Substitutions in a nanobody against a Verrucomicrobiota STAS domain-containing protein

The target was a STAS domain-containing protein from Verrucomicrobiota: MKHKLENNQLSIFVEEDLLSTNVQEIRAHLEAAFSELKANAHVIVDITKCKIIDSQGLNLLIGLYKESTKKSASFKVIGCSPANLRLFSIFKLKERFGITE

The starting nanobody, numbered sequentially along the chain: QVQLQESGGGLVQAGGSLRLSCAASGRTFSLYGMGWFRQAPGTEREFVAAIYWLIDVTYYADSVKGRFTISIDKAKNTVYLQMNSLKPEDTAVYYCAASSEYKPPPYFSYWGQGTQVTVSS

The two are predicted to dock like this:
């Protein structure tokens, strides 16, 4: 997991699967970065290298969306695989995750 | 590991209302969604409604939209189905179901014993 905060944009690069075994570490890693966000910030989560998202992994992404909303920041997930898109579509998350066709 | 107990079924006249309850016990911290299914004699079990409270999403079958409302009391681990404007075709055994996964298609691994709802004309 890598992140970059520049020009009020937090870019998060997920370099591994999002699983119950790692979501707590990922959340802890990002707490400081989220605390530094200002109003009208942009949060972009790049999951290009993430193939598998289990239920705890999805809860992590939803938590990041909710935290972004509390900060009045935009939230977007990019780099979605077809399997990830199907998961997000079934659970009505595409709009919240900034995903368009 | 999760037990589901339905209540609130009964006999009601068409146009009336009932509220079903489903109390979850056991390892309820692992649950992400709960829902209701129903089955009339000679038919397949059909989906009625579901709620996934962590993502604030509800689902309804087309046949019940606008008449039924699903809700949850997280403190009591209890899901409710408010059924208004009941019709004879709503007559069925109603089953509570619960899921510990966000899995497409939506998947329910725990089931209650069912409660009878009978709507007379």
């Amino acid at each position: 997991m890598k992140h970059k905060l520049e020009n009020n944009q937090l870019s998060i690069f997920v370099e591994e699967d999002l699983l119950s075994t790692n979501v707590q570490e990922i959340r802890a890693h990002l707490e400081a970065a989220f605390s530094e966000l200002k109003a009208n910030a942009h949060v972009i989560v790049d999951i290009t290298k993430c193939k598998i998202i289990d239920s705890q992994g999805l809860n992590l992404l939803i938590g990041l969306y909710k935290e972004s909303t509390k900060k009045s920041a935009s939230f977007k997930v990019i780099g979605c695989s077809p399997a990830n898109l199907r998961l997000f579509s079934i659970f009505k998350l595409k709009e919240r995750f900034g995903i368009t066709e | 590991q999760v037990q589901l107990q339905e209540s609130g079924g009964g006999l009601v006249q068409a146009g009336g209302s009932l509220r079903l309850s489903c109390a979850a016990s056991g390892r309820t911290f692992s649950l992400y969604g709960m829902g209701w299914f129903r089955q009339a004699p000679g038919t397949e079990r059909e989906f009625v409604a579901a709620i996934y409270w962590l993502i604030d999403v509800t689902y309804y079958a087309d046949s019940v939209k606008g008449r039924f409302t699903i809700s949850i009391d997280k403190a009591k681990n209890t899901v409710y189905l408010q059924m208004n404007s009941l019709k004879p075709e709503d007559t069925a055994v109603y089953y509570c179901a619960a899921s510990s996964e966000y899995k497409p298609p939506p998947y329910f691994s725990y089931w209650g014993q069912g409660t009878q709802v009978t709507v007379s004309s």

Nothing was measured in a lab; every structure and outcome here is a computed prediction.

Round 1. The predicted verdict on Y32A/Y102F was strongly detrimental. In the starting binder, Y32 in CDR1 rested against target S55 and hydrogen-bonded to target Q56. Binder Y102 in CDR3 lay against target S55, L58, N59 and F91, with a hydrogen bond to N59 and a backbone hydrogen bond to S55. The variant lost a ring at one position and a hydroxyl at the other, and could not be placed reliably on the target. Either loss could have been responsible, and the starting design was kept.

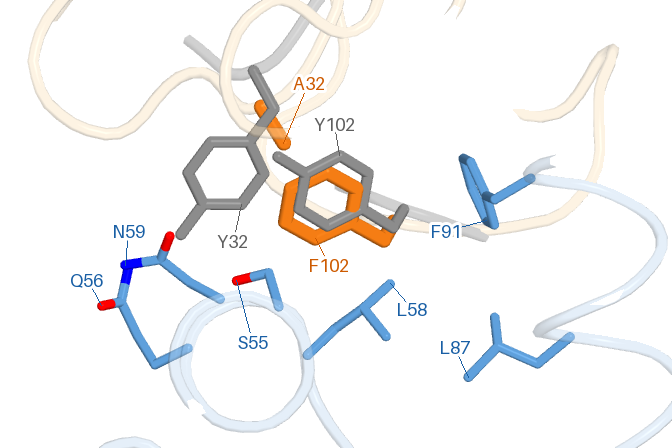
Y32A/Y102F near target S55, Q56, N59 and F91, with old side chains in gray, new ones in orange and target residues in blue. Here and below, any dashes link polar atoms that lie close in one sampled model; the discussion ignores those that don't recur across predictions.

Round 2. The V57P variant's affinity was estimated to be far lower than that of the starting design. Binder V57 in CDR2 had packed against target K92, between two binder residues that made backbone hydrogen bonds, I55 to target R96 and T58 to target K92. Proline lacks an amide hydrogen and restricts the backbone, so it may have distorted this stretch. No convincing complex emerged, and valine stayed.

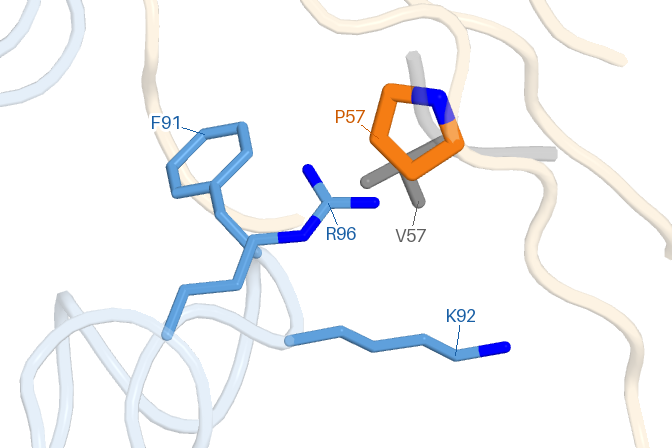
V57P beside target F91, K92 and R96.

Round 3. As for I55L/Y59K, the nanobody was predicted to bind far worse than the starting design. Binder I55 had nestled against the hydrophobic target residues I62 and F91, while binder Y59, also in CDR2, leaned on target K92 and hydrogen-bonded to the backbone of target I90. Leucine branches differently from isoleucine, and lysine would put a positive charge near target K92. Both were plausible problems, but the variant had no dependable pose and the two effects could not be separated. Neither substitution was kept.

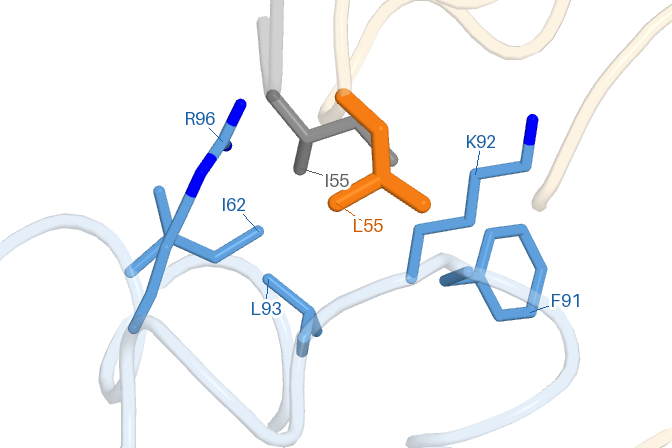
I55L among target I62, F91, K92, L93 and R96.

Round 4. With Y59F/P106V applied, predicted binding was enhanced, and this became the best design so far. Binder F59 still lay against target K92 but had no hydroxyl to bond with the target I90 backbone. In CDR3, binder P106 had touched target I90, whereas V106 found no lasting partner, and binder P104 also lost its packing against target L87 and I90. These losses do not explain the gain, and neither substitution can be credited alone. They did suggest that the hydrogen bond from binder position 59 was dispensable in this combination.

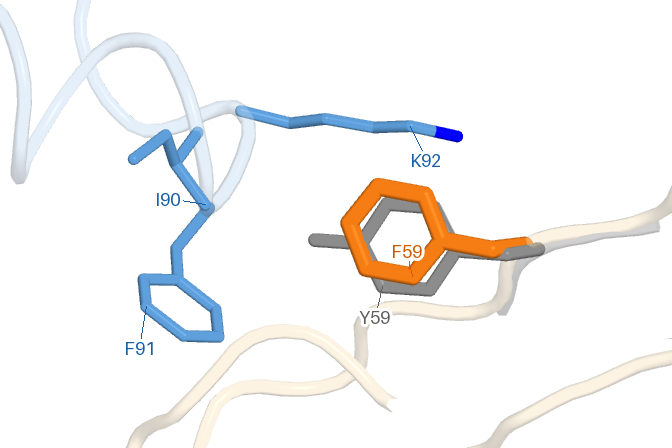
Y59F next to target I90, F91 and K92.

Round 5. Y52L/F59G was computed to be severely detrimental relative to the best design so far. Binder Y52 in CDR2 had sat against target F91, and binder F59 against target K92. Leucine is hydrophobic but has no flat aromatic face, and glycine removes the side chain altogether while loosening the backbone. The variant had no well-defined position on the target, perhaps because too much packing surface was gone, and the pair was dropped.

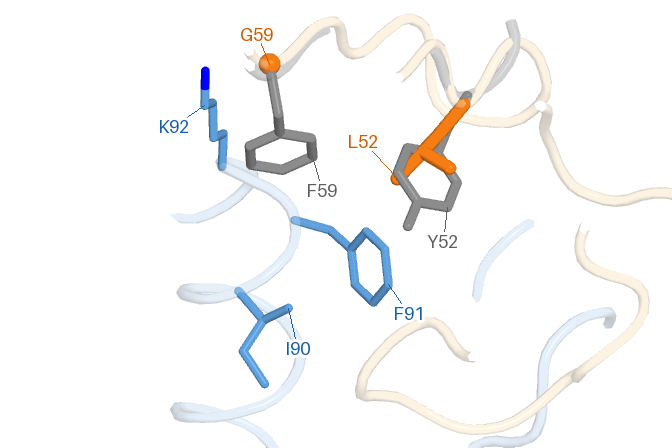
Y52L/F59G laid onto the earlier design's pose, with target I90, F91 and K92.

Round 6. The estimated affinity of the Y52D variant fell far below that of the best design so far. The binder ring that had met target F91 was replaced by a short, negatively charged side chain, and no trustworthy pose remained. Aspartate offers little surface to a phenyl ring and is costly to withdraw from water, so it was probably a poor stand-in for tyrosine. Y52 was retained.

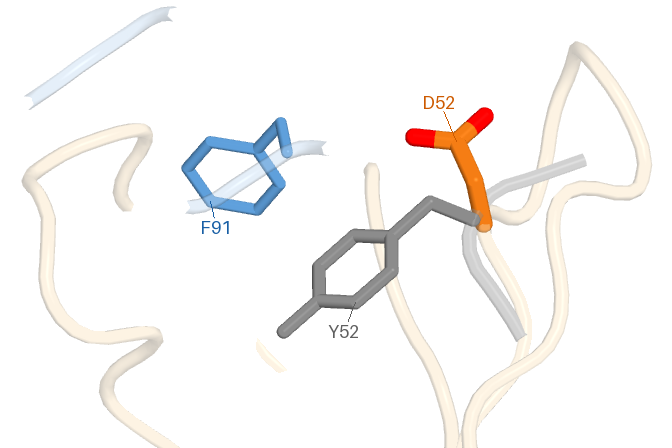
Y52D overlaid on the earlier design's pose, beside target F91.

Round 7. As for Y32F, the nanobody was expected to bind worse than the best design so far. Binder Y32 packed against target S55 in that design, and F32 did the same, so the contacts did not account for the drop. The hydroxyl may have suited this polar part of the target, although the starting design's hydrogen bond to target Q56 was not evident just before this substitution. Tyrosine stayed.

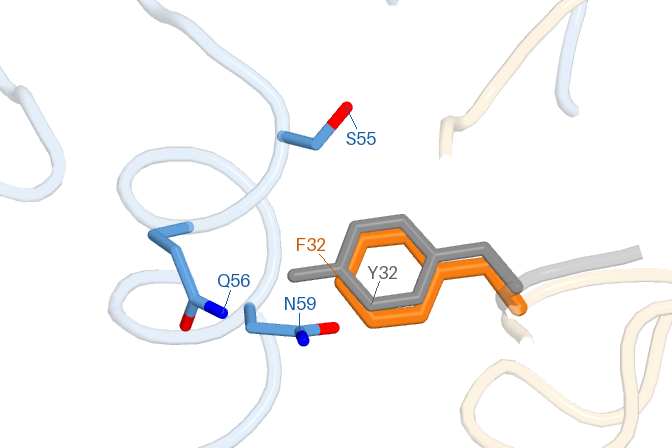
Y32F near target S55, Q56 and N59.

Round 8. With P104A applied, modelled binding was greatly reduced. Binder P104 only grazed target I90 and F91 in the best design so far, yet the alanine variant could not be positioned with any certainty. So little direct contact hardly explains so large an effect. More likely, the rigid proline ring helped hold CDR3 in a shape that presented binder Y102 to the target. The substitution was discarded.

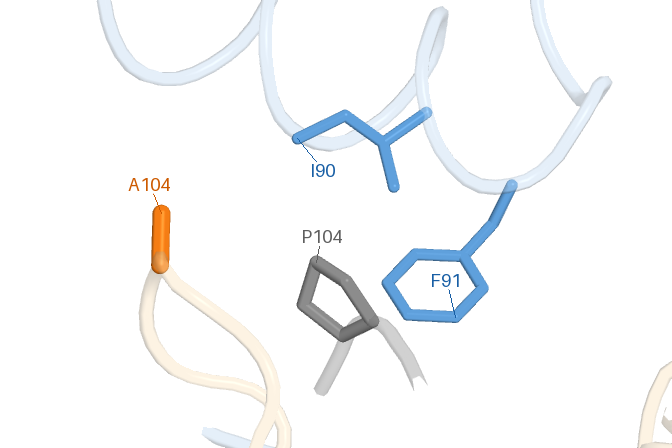
P104A laid onto the earlier design's pose, with target I90 and F91.

Round 9. The computed verdict on Y102Q was heavily detrimental. Binder Y102 still spanned target S55, L58 and N59 on one helix and target F91 on another. Glutamine can form hydrogen bonds, but it is flexible and lacks the broad ring that presumably suited target L58 and F91. The variant gave no clear binding arrangement and was not kept.

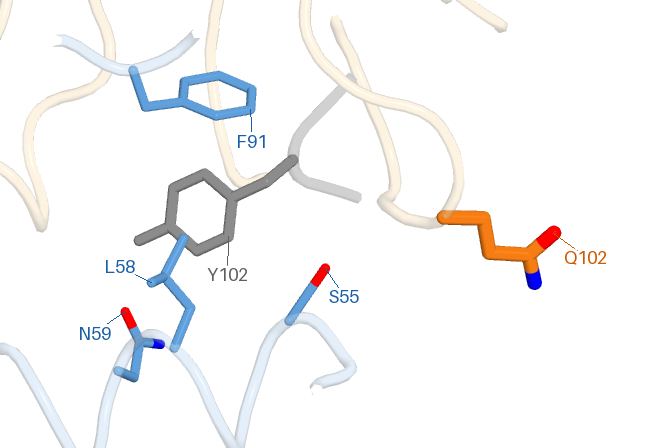
Y102Q superimposed on the earlier design's pose, among target S55, L58, N59 and F91.

Round 10. The Y102E variant's affinity was estimated to be much lower than that of the best design so far. Glutamate gave up the same ring and would have brought a negative charge toward the hydrophobic target residues L58 and F91. No reliable complex was found. Since neutral glutamine had also fared badly, losing the tyrosine's fit seemed explanation enough, whatever the charge added. Binder Y102 remained.

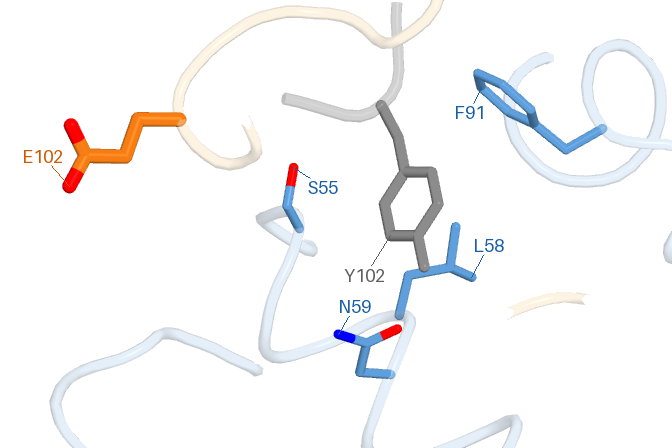
Y102E laid onto the earlier design's pose, among target S55, L58, N59 and F91.

Round 11. As for L54I, the nanobody ended up with better predicted binding, and the substitution joined Y59F/P106V in the best design so far. Binder L54 in CDR2 had made a backbone hydrogen bond to target K66, and I54 kept it, so the contacts offered no explanation. Isoleucine branches closer to the backbone than leucine and may have steadied the loop, but that is only an inference.

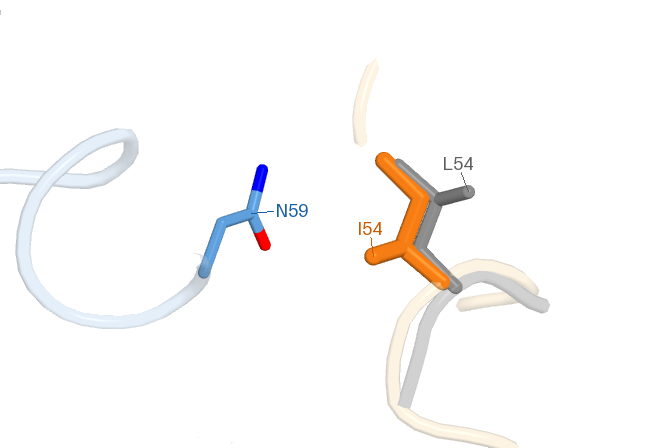
L54I with target N59.

Round 12. With K103L applied, binding was predicted to be sharply reduced from that of the new best design. Binder K103 in CDR3 had only brushed target F91. Leucine might look like a natural partner for phenylalanine, but the variant had no credible placement on the target. The faint original contact left this unexplained; lysine may have supported the loop's shape or favored its exposure to water. The substitution was not carried forward.

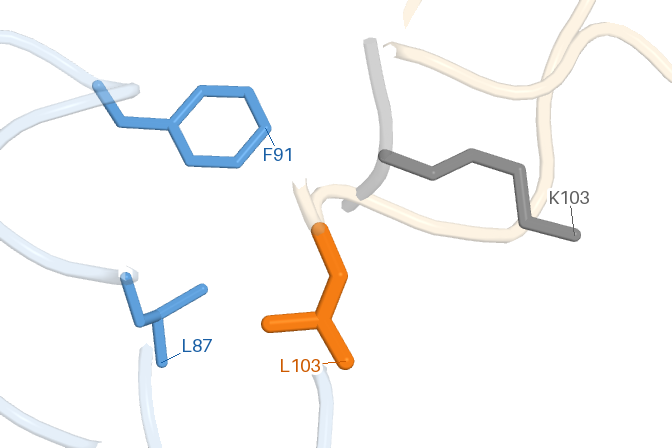
K103L overlaid on the earlier design's pose, near target L87 and F91.

Round 13. V57P, now added on top of L54I/Y59F/P106V, was predicted to be highly detrimental. Binder V57 still rested against target K92, and as in round 2 the proline variant lacked a dependable pose. The same result in two backgrounds supported the idea that this part of CDR2 could not accommodate proline's backbone constraints. Valine again stayed.

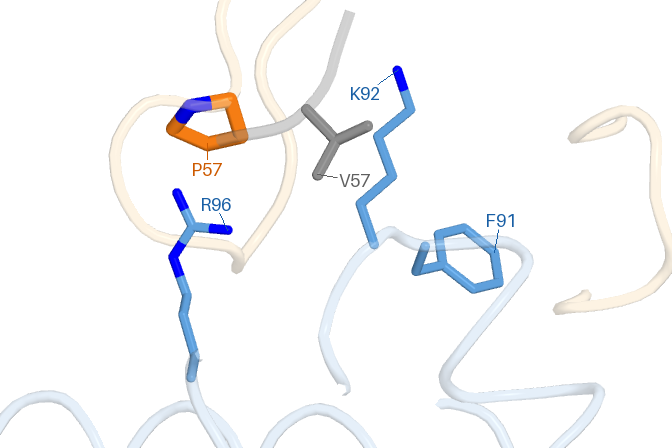
V57P with target F91, K92 and R96.

Round 14. The Y102W variant's estimated affinity was far below that of the best design so far. Tryptophan kept an aromatic surface where binder Y102 had met target S55, L58, N59 and F91, but it is bulkier and carries its hydrogen-bond donor in a different place. The way this variant would sit on the target was uncertain, and it was dropped. The site apparently needed tyrosine's particular size and geometry as well as a ring.

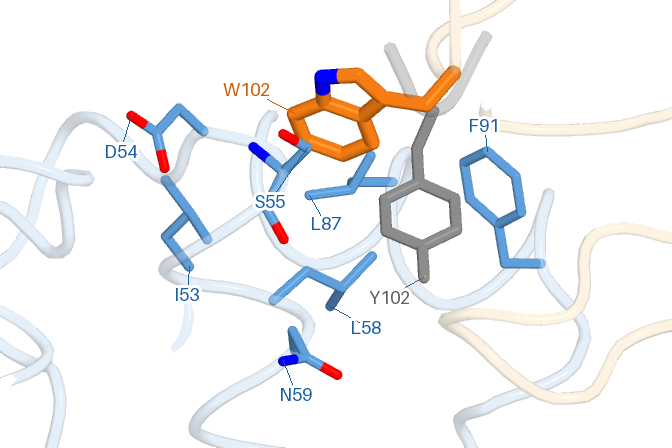
Y102W surrounded by target residues including S55, L58, N59, L87 and F91.

Round 15. As for Y52F, the nanobody was modelled as binding far worse than the best design so far. Only a hydroxyl was removed, yet no convincing pose survived. Binder Y52 had packed against target F91 with no evident hydrogen bond to the target, so its contacts did not explain the loss. The hydroxyl may have oriented the ring or supported the binder's own loops, which would also fit the poor results of the leucine and aspartate variants. Y52 was kept.

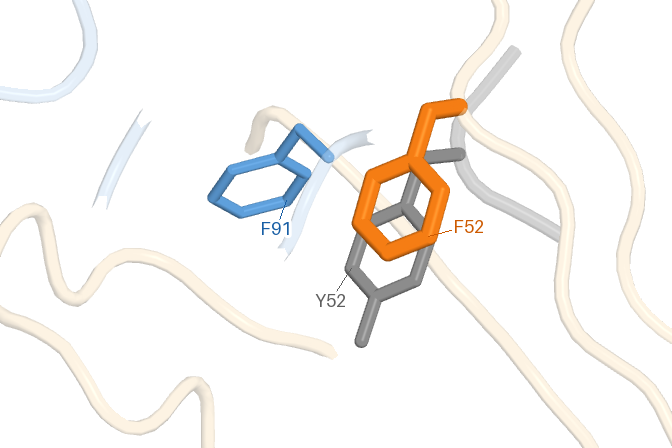
Y52F beside target F91.

Round 16. With D56Q/F59G applied, expected binding was greatly reduced. In the best design so far, binder D56 in CDR2 formed a salt bridge with target K66, and binder F59 lay against target K92. Glutamine removed the charge and glycine the ring, leaving a variant that could not be placed reliably. F59G had also been part of the loss in round 5, but it was never tried alone, so the blame could not be assigned. Neither substitution was kept.

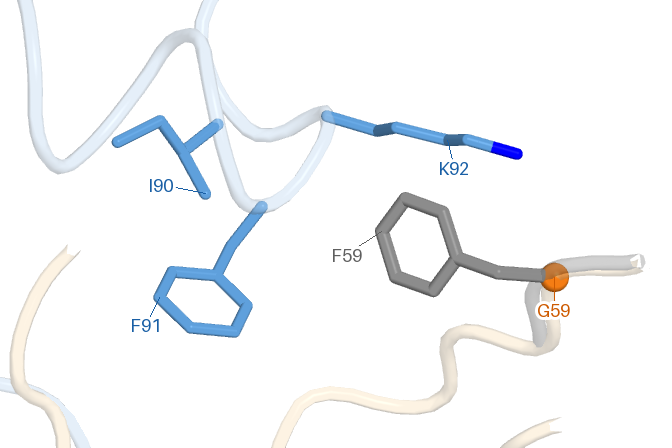
F59G laid onto the earlier design's pose, with target I90, F91 and K92.

The best design overall carried L54I/Y59F/P106V. It was predicted to bind far better than the starting nanobody, although confidence in its modelled interface was only moderate.

Its sequence: QVQLQESGGGLVQAGGSLRLSCAASGRTFSLYGMGWFRQAPGTEREFVAAIYWIIDVTFYADSVKGRFTISIDKAKNTVYLQMNSLKPEDTAVYYCAASSEYKPPVYFSYWGQGTQVTVSS

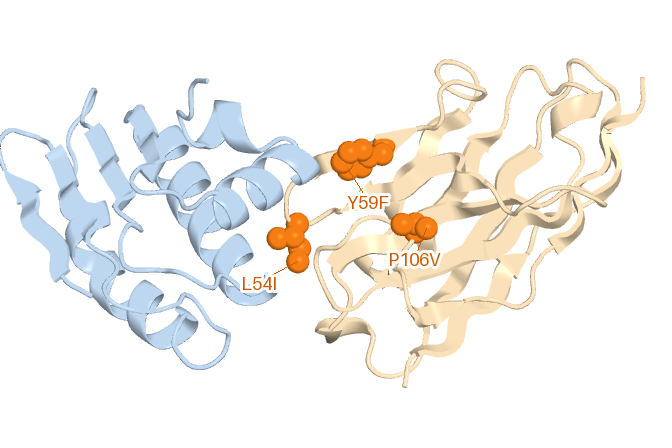
The whole final complex, with the target in pale blue, the binder in pale orange and the side chains that differ from the start as orange spheres.

Taken together, the predictions favored a binder that gathered aromatic and aliphatic side chains around target F91, with polar contacts on either side. They favored tyrosine at binder position 102, reaching target S55, L58, N59 and F91, tyrosine at 52 against target F91, and tyrosine at 32 beside target S55 and Q56. In CDR2, the preferred binder had I55 against target I62 and F91, V57 and F59 against target K92, and an acidic D56 opposite target K66, though positions 55, 56 and 59 were only changed in pairs. Backbone hydrogen bonds linked binder I54, I55 and T58 to target K66, R96 and K92, respectively.

The predicted gains came from modest changes to the binder: isoleucine at 54, and phenylalanine at 59 together with valine at 106. The predictions argued against replacing binder Y32, Y52 or Y102, even with another aromatic residue, against proline at 57 and, less certainly, against removing the ring at 59. They also favored leaving binder K103 and P104 alone, since light contact with the target did not make a loop residue safe to replace.